The starting design was a 93-residue minibinder that sat edge-on against a NUDIX hydrolase from a Methanomicrobiales archaeon, pairing its last strand with a strand of the target.

Target sequence: MIPGEVPMIPAARSRPVEYEARNILASGGYHASRFSGLCSPVNVVGFNTRDLLLVQVRRARKPPGSITEINARFRTDLDSLRKIGGPRYCRKELWLYNLQEGWRSFEVFPGGVMELPEPRTGGRWP

Starting binder: EVLRLDVGDSVRVHRSPSRFRGLRELIIEARENAVLITIALRGRTARLPVFVDSGADVDIRIEDEDGDLVLRVRYEDPDGRPRSRSIAWDLDD

Predicted structure:
Amino acid sequence: MIPGEVPMIPAARSRPVEYEARNILASGGYHASRFSGLCSPVNVVGFNTRDLLLVQVRRARKPPGSITEINARFRTDLDSLRKIGGPRYCRKELWLYNLQEGWRSFEVFPGGVMELPEPRTGGRWP
Amino acid sequence: EVLRLDVGDSVRVHRSPSRFRGLRELIIEARENAVLITIALRGRTARLPVFVDSGADVDIRIEDEDGDLVLRVRYEDPDGRPRSRSIAWDLDD
């Protein structure tokens, strides 16, 4: 990437699903906003009285498959999300949209991922 | 390996000498609406709630897949339909 130049990354490719992800969080009681940053690992931020969610949103053209495939296929993106510092109540999630399968969401932790039942609606675990 | 847990059960899974050599601690606790999984793998530790529908008994399958420690949490929802949640943690060697 040439320094000082705006990347030609097609951000519009994921932008409609980023708005949907924000709306899903808002319907779940989060104060949610798209995070607009160049090559940012975080696309949506959501918070309430308990949680701060840093959400990476990706669209997959092919169904992403098994949990091990997702952990490997998105490793670079996940590692970028993992590097963001924050308080312990900060949670990092990957939300994948695929046209055939819809949304799948994952909590992201060092070295791994855990599939969540549905995009978050406000629940948390101590 | 497959574990069946009723609500209130807690199981410490002992290390396997094969593909799980880096695993130092795996504790699985069944709660009313979650399974709490504590994993210590080499220099990394995580405590992960796996939310399940109310009161469900769970089966947990523990596997080594493609260099990952994989846990699959299976339970039935209130309608009797099978549900599954998966965890993959990269095995550090």

Binder Ser86, Ala88 and Asp90 made backbone hydrogen bonds to target Glu115, Val113 and Gly111. On one side of that pairing, binder Leu48, Ile87 and Trp89 covered the target's hydrophobic patch around Phe109 and Met114, while Pro49 and Phe51 leaned on target Trp125. On the other side lay a target helix, whose Asn71 hydrogen-bonded to binder Asp68 and whose Arg75 formed a salt bridge with binder Asp90. All structures and outcomes here were computed, not measured.

Round 1 tried D68Q, and carrying it, the design was predicted to bind more strongly than the start. The aspartate had touched target Thr68 and hydrogen-bonded to Asn71. Glutamine kept both contacts, packed against Asn71 and added a hydrogen bond to the Thr68 backbone, probably because its amide reaches farther and can donate to a carbonyl. This became the baseline, the design on which further substitutions were made.

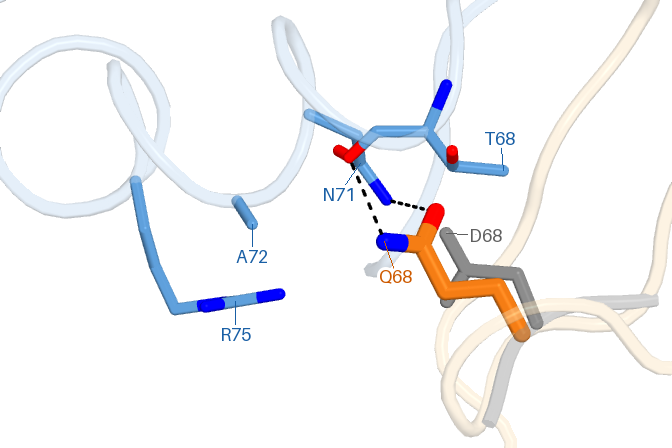
D68Q beside target Thr68, Asn71 and Arg75, with the old side chain gray, the new one orange and target residues blue. In every panel, a dashed line is a polar contact in that particular model; the text follows the consensus of the predictions, so the two can differ.

Round 2 placed Q68N, I87N and A88P in the baseline, which shifted predicted binding sharply for the worse. No reliable bound arrangement emerged. Ala88 had paired with target Val113, and proline lacks the backbone NH used in strand pairing. Asn87 also put a polar group where isoleucine had met target Met114, but the three effects could not be separated.

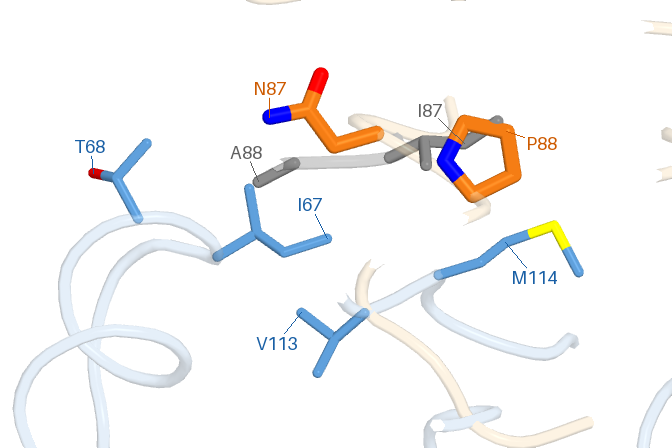
A88P and I87N laid onto the earlier design's pose, near target Ile67, Val113 and Met114.

Round 3 introduced A46I, L48P and P49E, and the result was an improvement in modelled binding. Ala46 had made no lasting contact, whereas isoleucine reached target Phe109 and Pro110. Position 48 stayed on Phe109, and position 49 still only grazed target Met114. The added hydrophobic contact was a plausible source of the gain, and all three substitutions were carried forward.

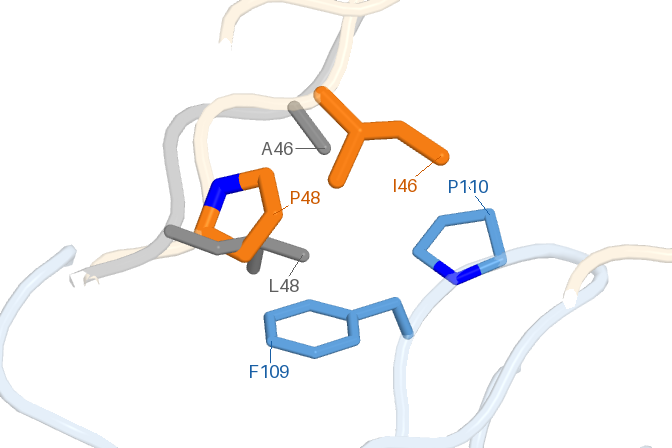
L48P and A46I beside target Phe109 and Pro110.

In round 4, the predicted interaction between the target and the V50F, Q68Y, I87R variant suffered badly. The binder could not be placed with confidence. Val50 and Ile87 had both rested on target Met114, so a bulky ring and a charge may have been poor replacements, while tyrosine removed the amide that bonded to the target helix.

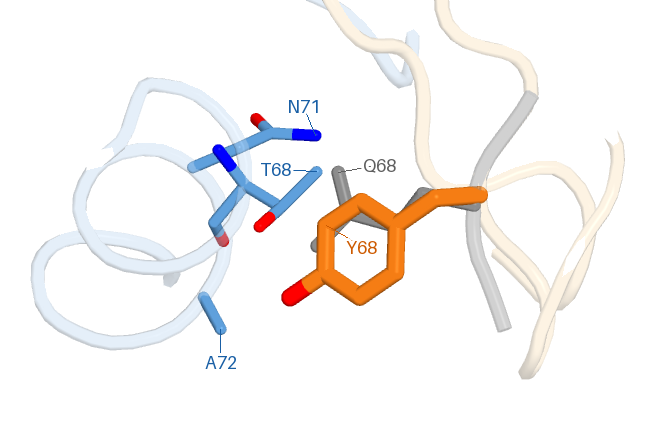
Q68Y laid onto the earlier design's pose, near target Thr68, Asn71 and Ala72.

Round 5 combined P48L, Q68R and D90E, a set that fell far short of the baseline in the prediction. Its docking was too uncertain to read contacts from. Leucine had already occupied position 48 at the start, so I would suspect the helix side, where Gln68 had bonded to target Asn71 and Asp90 had paired with target Arg75.

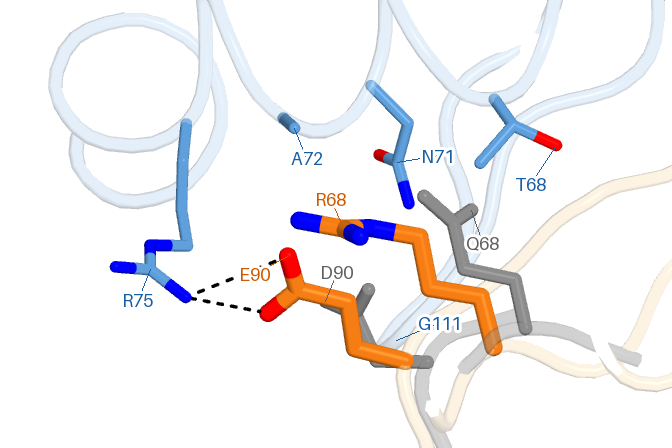
D90E and Q68R with target Thr68, Asn71, Arg75 and Gly111.

What I46T did in round 6 was weaken predicted binding. Threonine, smaller and more polar, did not hold isoleucine's contacts with target Phe109 and Pro110, and binder Phe51 also came off target Trp125. As a lone substitution, it supported the idea that position 46 needed hydrophobic reach.

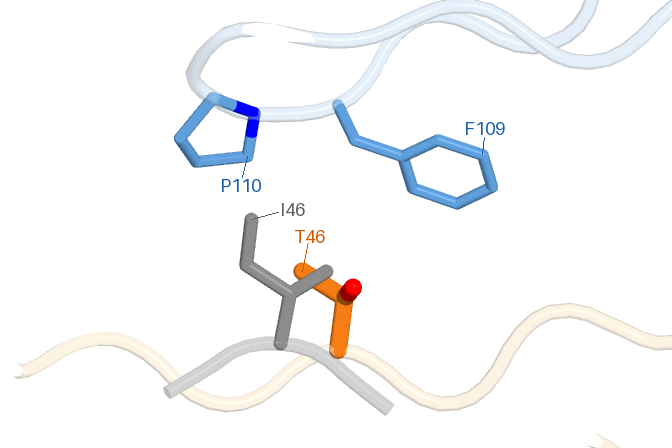
I46T beside target Phe109 and Pro110.

Carrying D66E, I87A and D90E in round 7, the design was predicted to be a weaker binder than the baseline. Glu90 kept the backbone bond to target Gly111 but lost the salt bridge to Arg75, suggesting that length mattered as well as charge. Ala87 still touched target Met114, though with less surface to offer, and position 66 stayed marginal. Binder Ile46 also lost target Pro110.

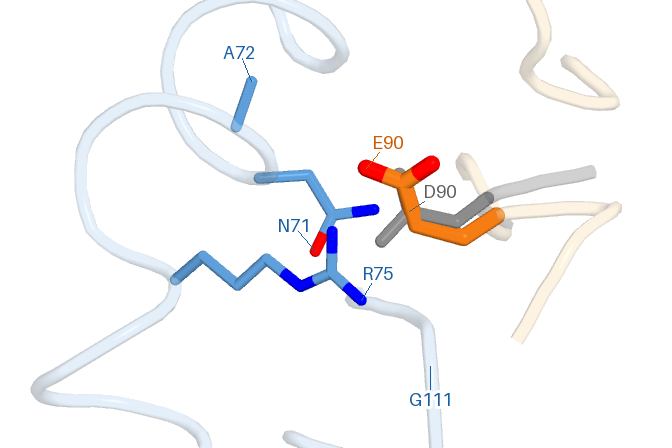
D90E with target Asn71, Arg75 and Gly111.

Q68E, placed in the baseline in round 8, shifted computed binding steeply downward. No trustworthy complex was found. Glutamate is about the size of glutamine but cannot donate a hydrogen bond to the backbone of target Thr68. Charge alone was an incomplete explanation, since the starting aspartate had docked, but the longer chain may have put that charge somewhere less welcome.

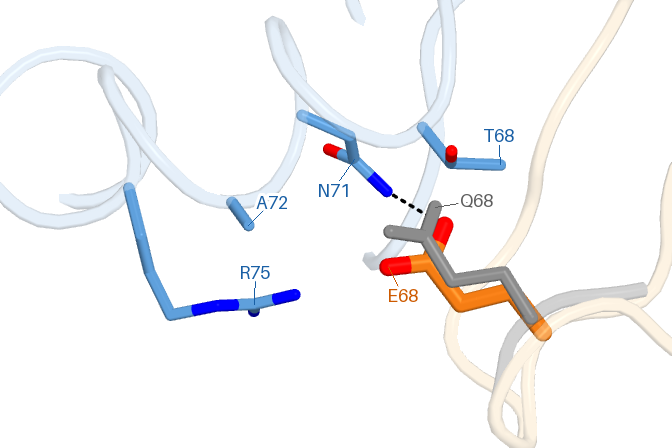
Q68E with target Thr68, Asn71, Ala72 and Arg75.

Introducing V50A and W89F in round 9 brought an improvement in predicted binding. In the baseline, Trp89 had rested only on target Gly112, whereas phenylalanine lay against Phe109, Gly111 and Gly112. Glycines leave the backbone exposed, and the smaller ring may have settled onto it more easily. Ala50 largely withdrew from target Met114, while binder Glu65 and Ala88 gained contact with target Thr68. Both substitutions joined the baseline, their separate contributions unknown.

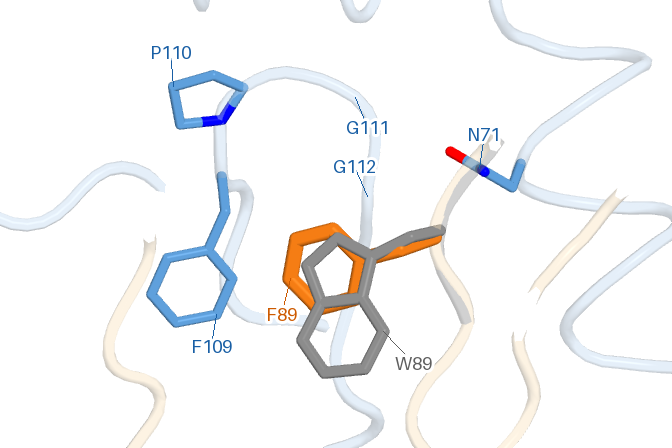
W89F with target Phe109, Pro110, Gly111 and Gly112.

With R85Q and A88L in round 10, the modelled interaction suffered heavily. Arg85 had hydrogen-bonded to the backbone of target Glu115 and lain against Pro117, while glutamine merely touched Glu115. Leu88 contacted more of the target than alanine had, adding Asn71 and Val113 packing, but binder Gln68 lost its hold on target Thr68. The extra bulk may have displaced a better interaction.

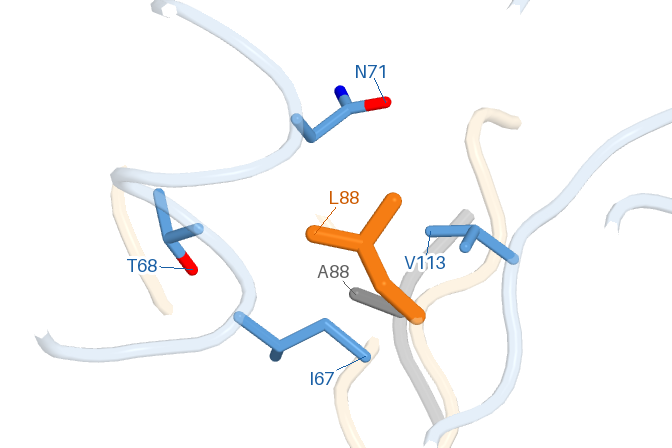
A88L among target Ile67, Thr68, Asn71 and Val113.

Round 11 tested D57E, which roughly matched the baseline in predicted binding. Neither acid made a steady target contact from this loop, so a neutral result made sense, although binder Phe89 lost its contact with target Gly111. The substitution was not kept.

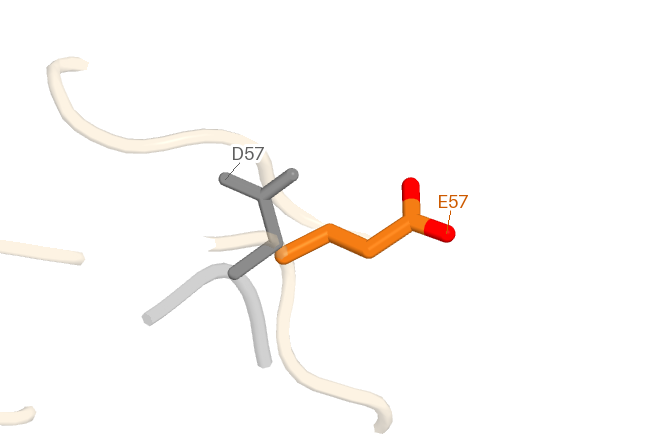
D57E, with no target residue close enough to be drawn.

What R44F and R85M did in round 12 was greatly weaken expected binding. Phe44 added target Phe109 to the Pro110 contact that arginine had made, but Met85 lost the bond to target Glu115 and only brushed Pro117. Binder Glu65 and Ala88 also left target Thr68. Gains elsewhere, including a salt bridge from binder Arg83 to target Glu118, did not compensate. As in round 10, losing Arg85 was a plausible cause, though it was not isolated.

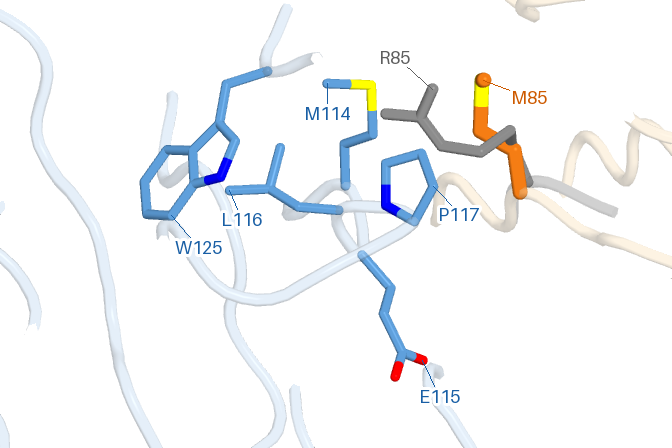
R85M with target Met114, Glu115, Pro117 and Trp125.

Carrying E49L and D93E in round 13, the binder was predicted to be far weaker than the baseline. Glu49 had skimmed target Met114, while leucine packed against Phe109, which binder Pro48 then vacated. Binder Ala88 lost target Thr68 and Phe89 lost target Gly111, although binder Arg47 gained a salt bridge to target Glu107. Position 93 stayed out of contact. These exchanges did not clearly explain so large a drop.

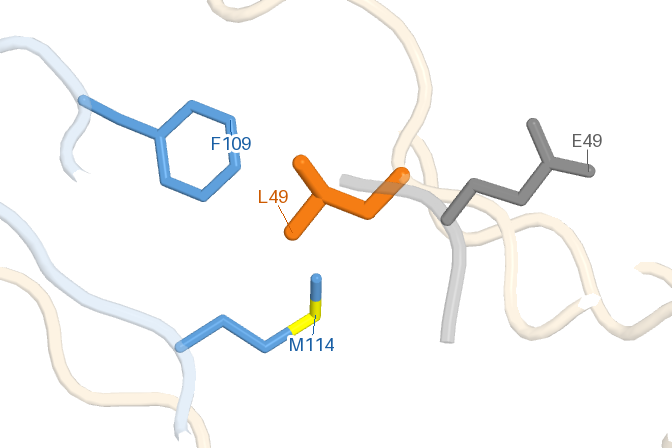
E49L beside target Phe109 and Met114.

A88Y and F89N, placed in the baseline in round 14, moved predicted binding strongly in the unfavorable direction. The binder found no convincing position. Tyrosine was probably too large for alanine's place against target Ile67 and Thr68, and asparagine removed the ring that had covered target Phe109 and the two glycines.

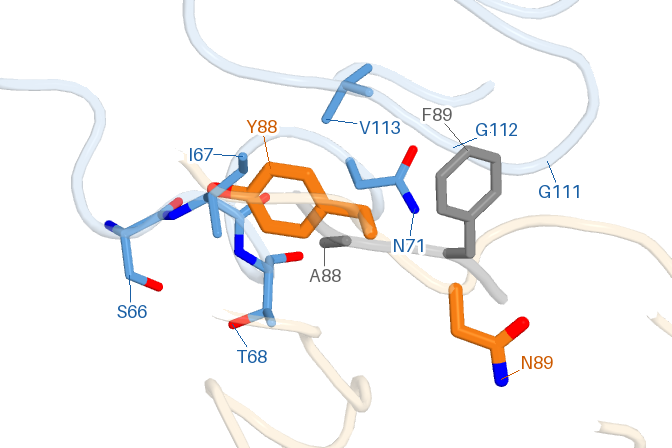
A88Y and F89N laid onto the earlier design's pose, near target Ile67, Thr68, Gly111 and Gly112.

Round 15 introduced A50W and S86Y and gave a large decline in computed binding. Unlike alanine, Trp50 packed against target Met114 and Pro117 and bonded to the Glu115 backbone. Tyr86 kept serine's contacts with target Ile67 and Glu115. Farther along the strand, however, Ala88 lost target Thr68 and Phe89 lost target Gly111. The two large rings may have tilted the binder, but the contacts alone did not account for the result.

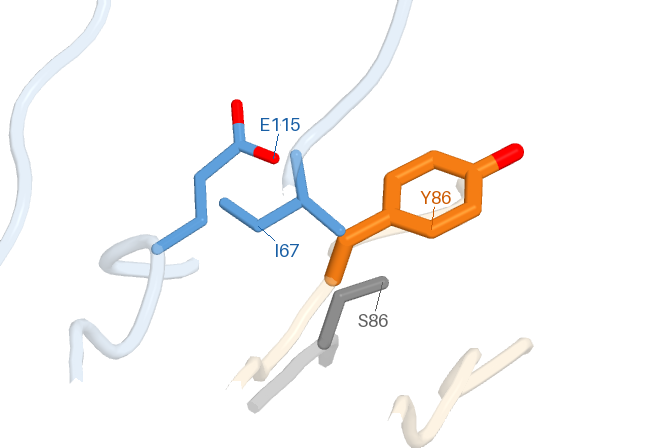
S86Y beside target Ile67 and Glu115.

In round 16, the predicted interaction between the target and the I46L variant suffered. In this baseline Ile46 rested on target Phe109, and leucine touched Pro110 instead. Binder Ala88 lost target Thr68, and Asp90 replaced Phe89 in packing against target Gly111. Together with the threonine result, this suggested that both isoleucine's shape and its hydrophobicity mattered.

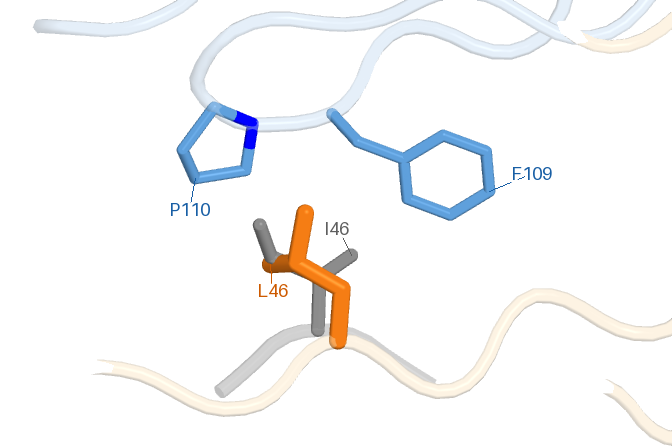
I46L beside target Phe109 and Pro110.

Round 17 combined F51A, A88I and D93K, and the set underperformed the baseline in the prediction. Removing the ring at position 51 gave up target Trp125. Ile88 reached target Asn71, but binder Gln68 lost its packing and hydrogen bond with target Thr68, just as it had alongside Leu88. That repetition pointed to crowding at the helix. Position 93 again made no stable contact.

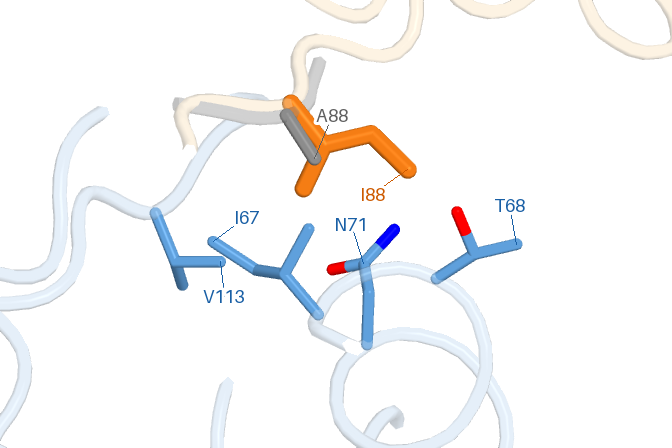
A88I among target Ile67, Thr68, Asn71 and Val113.

What A50E, I87V and F89Y did in round 18 was weaken modelled binding severely. Glu50 brought a charge against the nonpolar target Met114, which Val87 still touched. Tyr89 retained only target Gly112, losing Phe109 and Gly111, perhaps because its hydroxyl did not fit. That resembled tryptophan's contact just before round 9. Binder Arg44 and Ala88 also lost target Pro110 and Thr68, respectively.

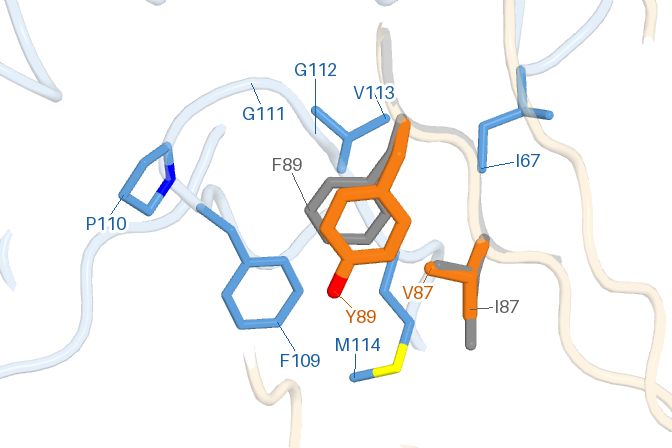
F89Y and I87V with target Phe109, Gly111, Gly112 and Met114.

Carrying R44Y and S86R in round 19, the design was expected to bind much more weakly than the baseline. Its placement was unreliable, leaving only the old contacts to go on. Arg44 had lain on target Pro110, and Ser86 had sat against target Ile67, where a long, charged side chain may have been hard to accommodate.

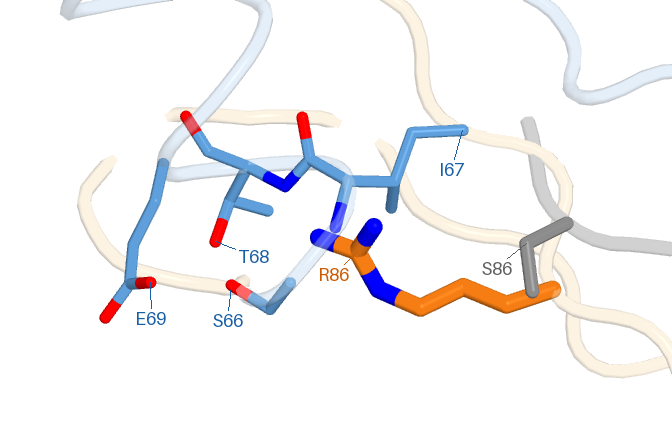
S86R laid onto the earlier design's pose, near target Ser66, Ile67, Thr68 and Glu69.

The best design overall was the one from round 9, carrying A46I, L48P, P49E, V50A, D68Q and W89F. It was predicted to bind far better than the start, with a confidently modelled interface.

Final binder: EVLRLDVGDSVRVHRSPSRFRGLRELIIEARENAVLITIALRGRTIRPEAFVDSGADVDIRIEDEDGQLVLRVRYEDPDGRPRSRSIAFDLDD

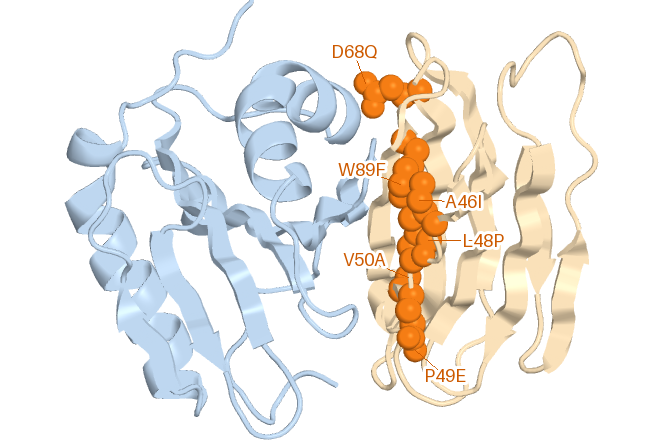
The whole final complex, with the target pale blue, the binder pale orange and side chains that differ from the start as orange spheres.

Taken together, the predictions favored a binder whose positions 86, 88 and 90 paired through the backbone with target Glu115, Val113 and Gly111. Facing the target helix, they favored small side chains at Ser86 and Ala88, glutamine at 68 to bond with target Thr68 and Asn71, and aspartate at 90 for target Arg75. On the hydrophobic side, they favored binder Ile46, Pro48 and Phe89 around target Phe109, Ile87 on target Met114 and Phe51 on target Trp125, with binder Arg85 reaching the backbone of target Glu115.

The clearest things to avoid, each tested alone, were glutamate at binder position 68 and threonine or leucine at 46. Combined substitutions also argued, less firmly, against bulk at 86 or 88, proline in the pairing strand, polar replacements at 87 or 89, and giving up Arg85. Larger side chains often gained contacts of their own while others were lost, so the predictions favored a close fit that preserved the strand pairing and the hydrogen bonds to the helix together.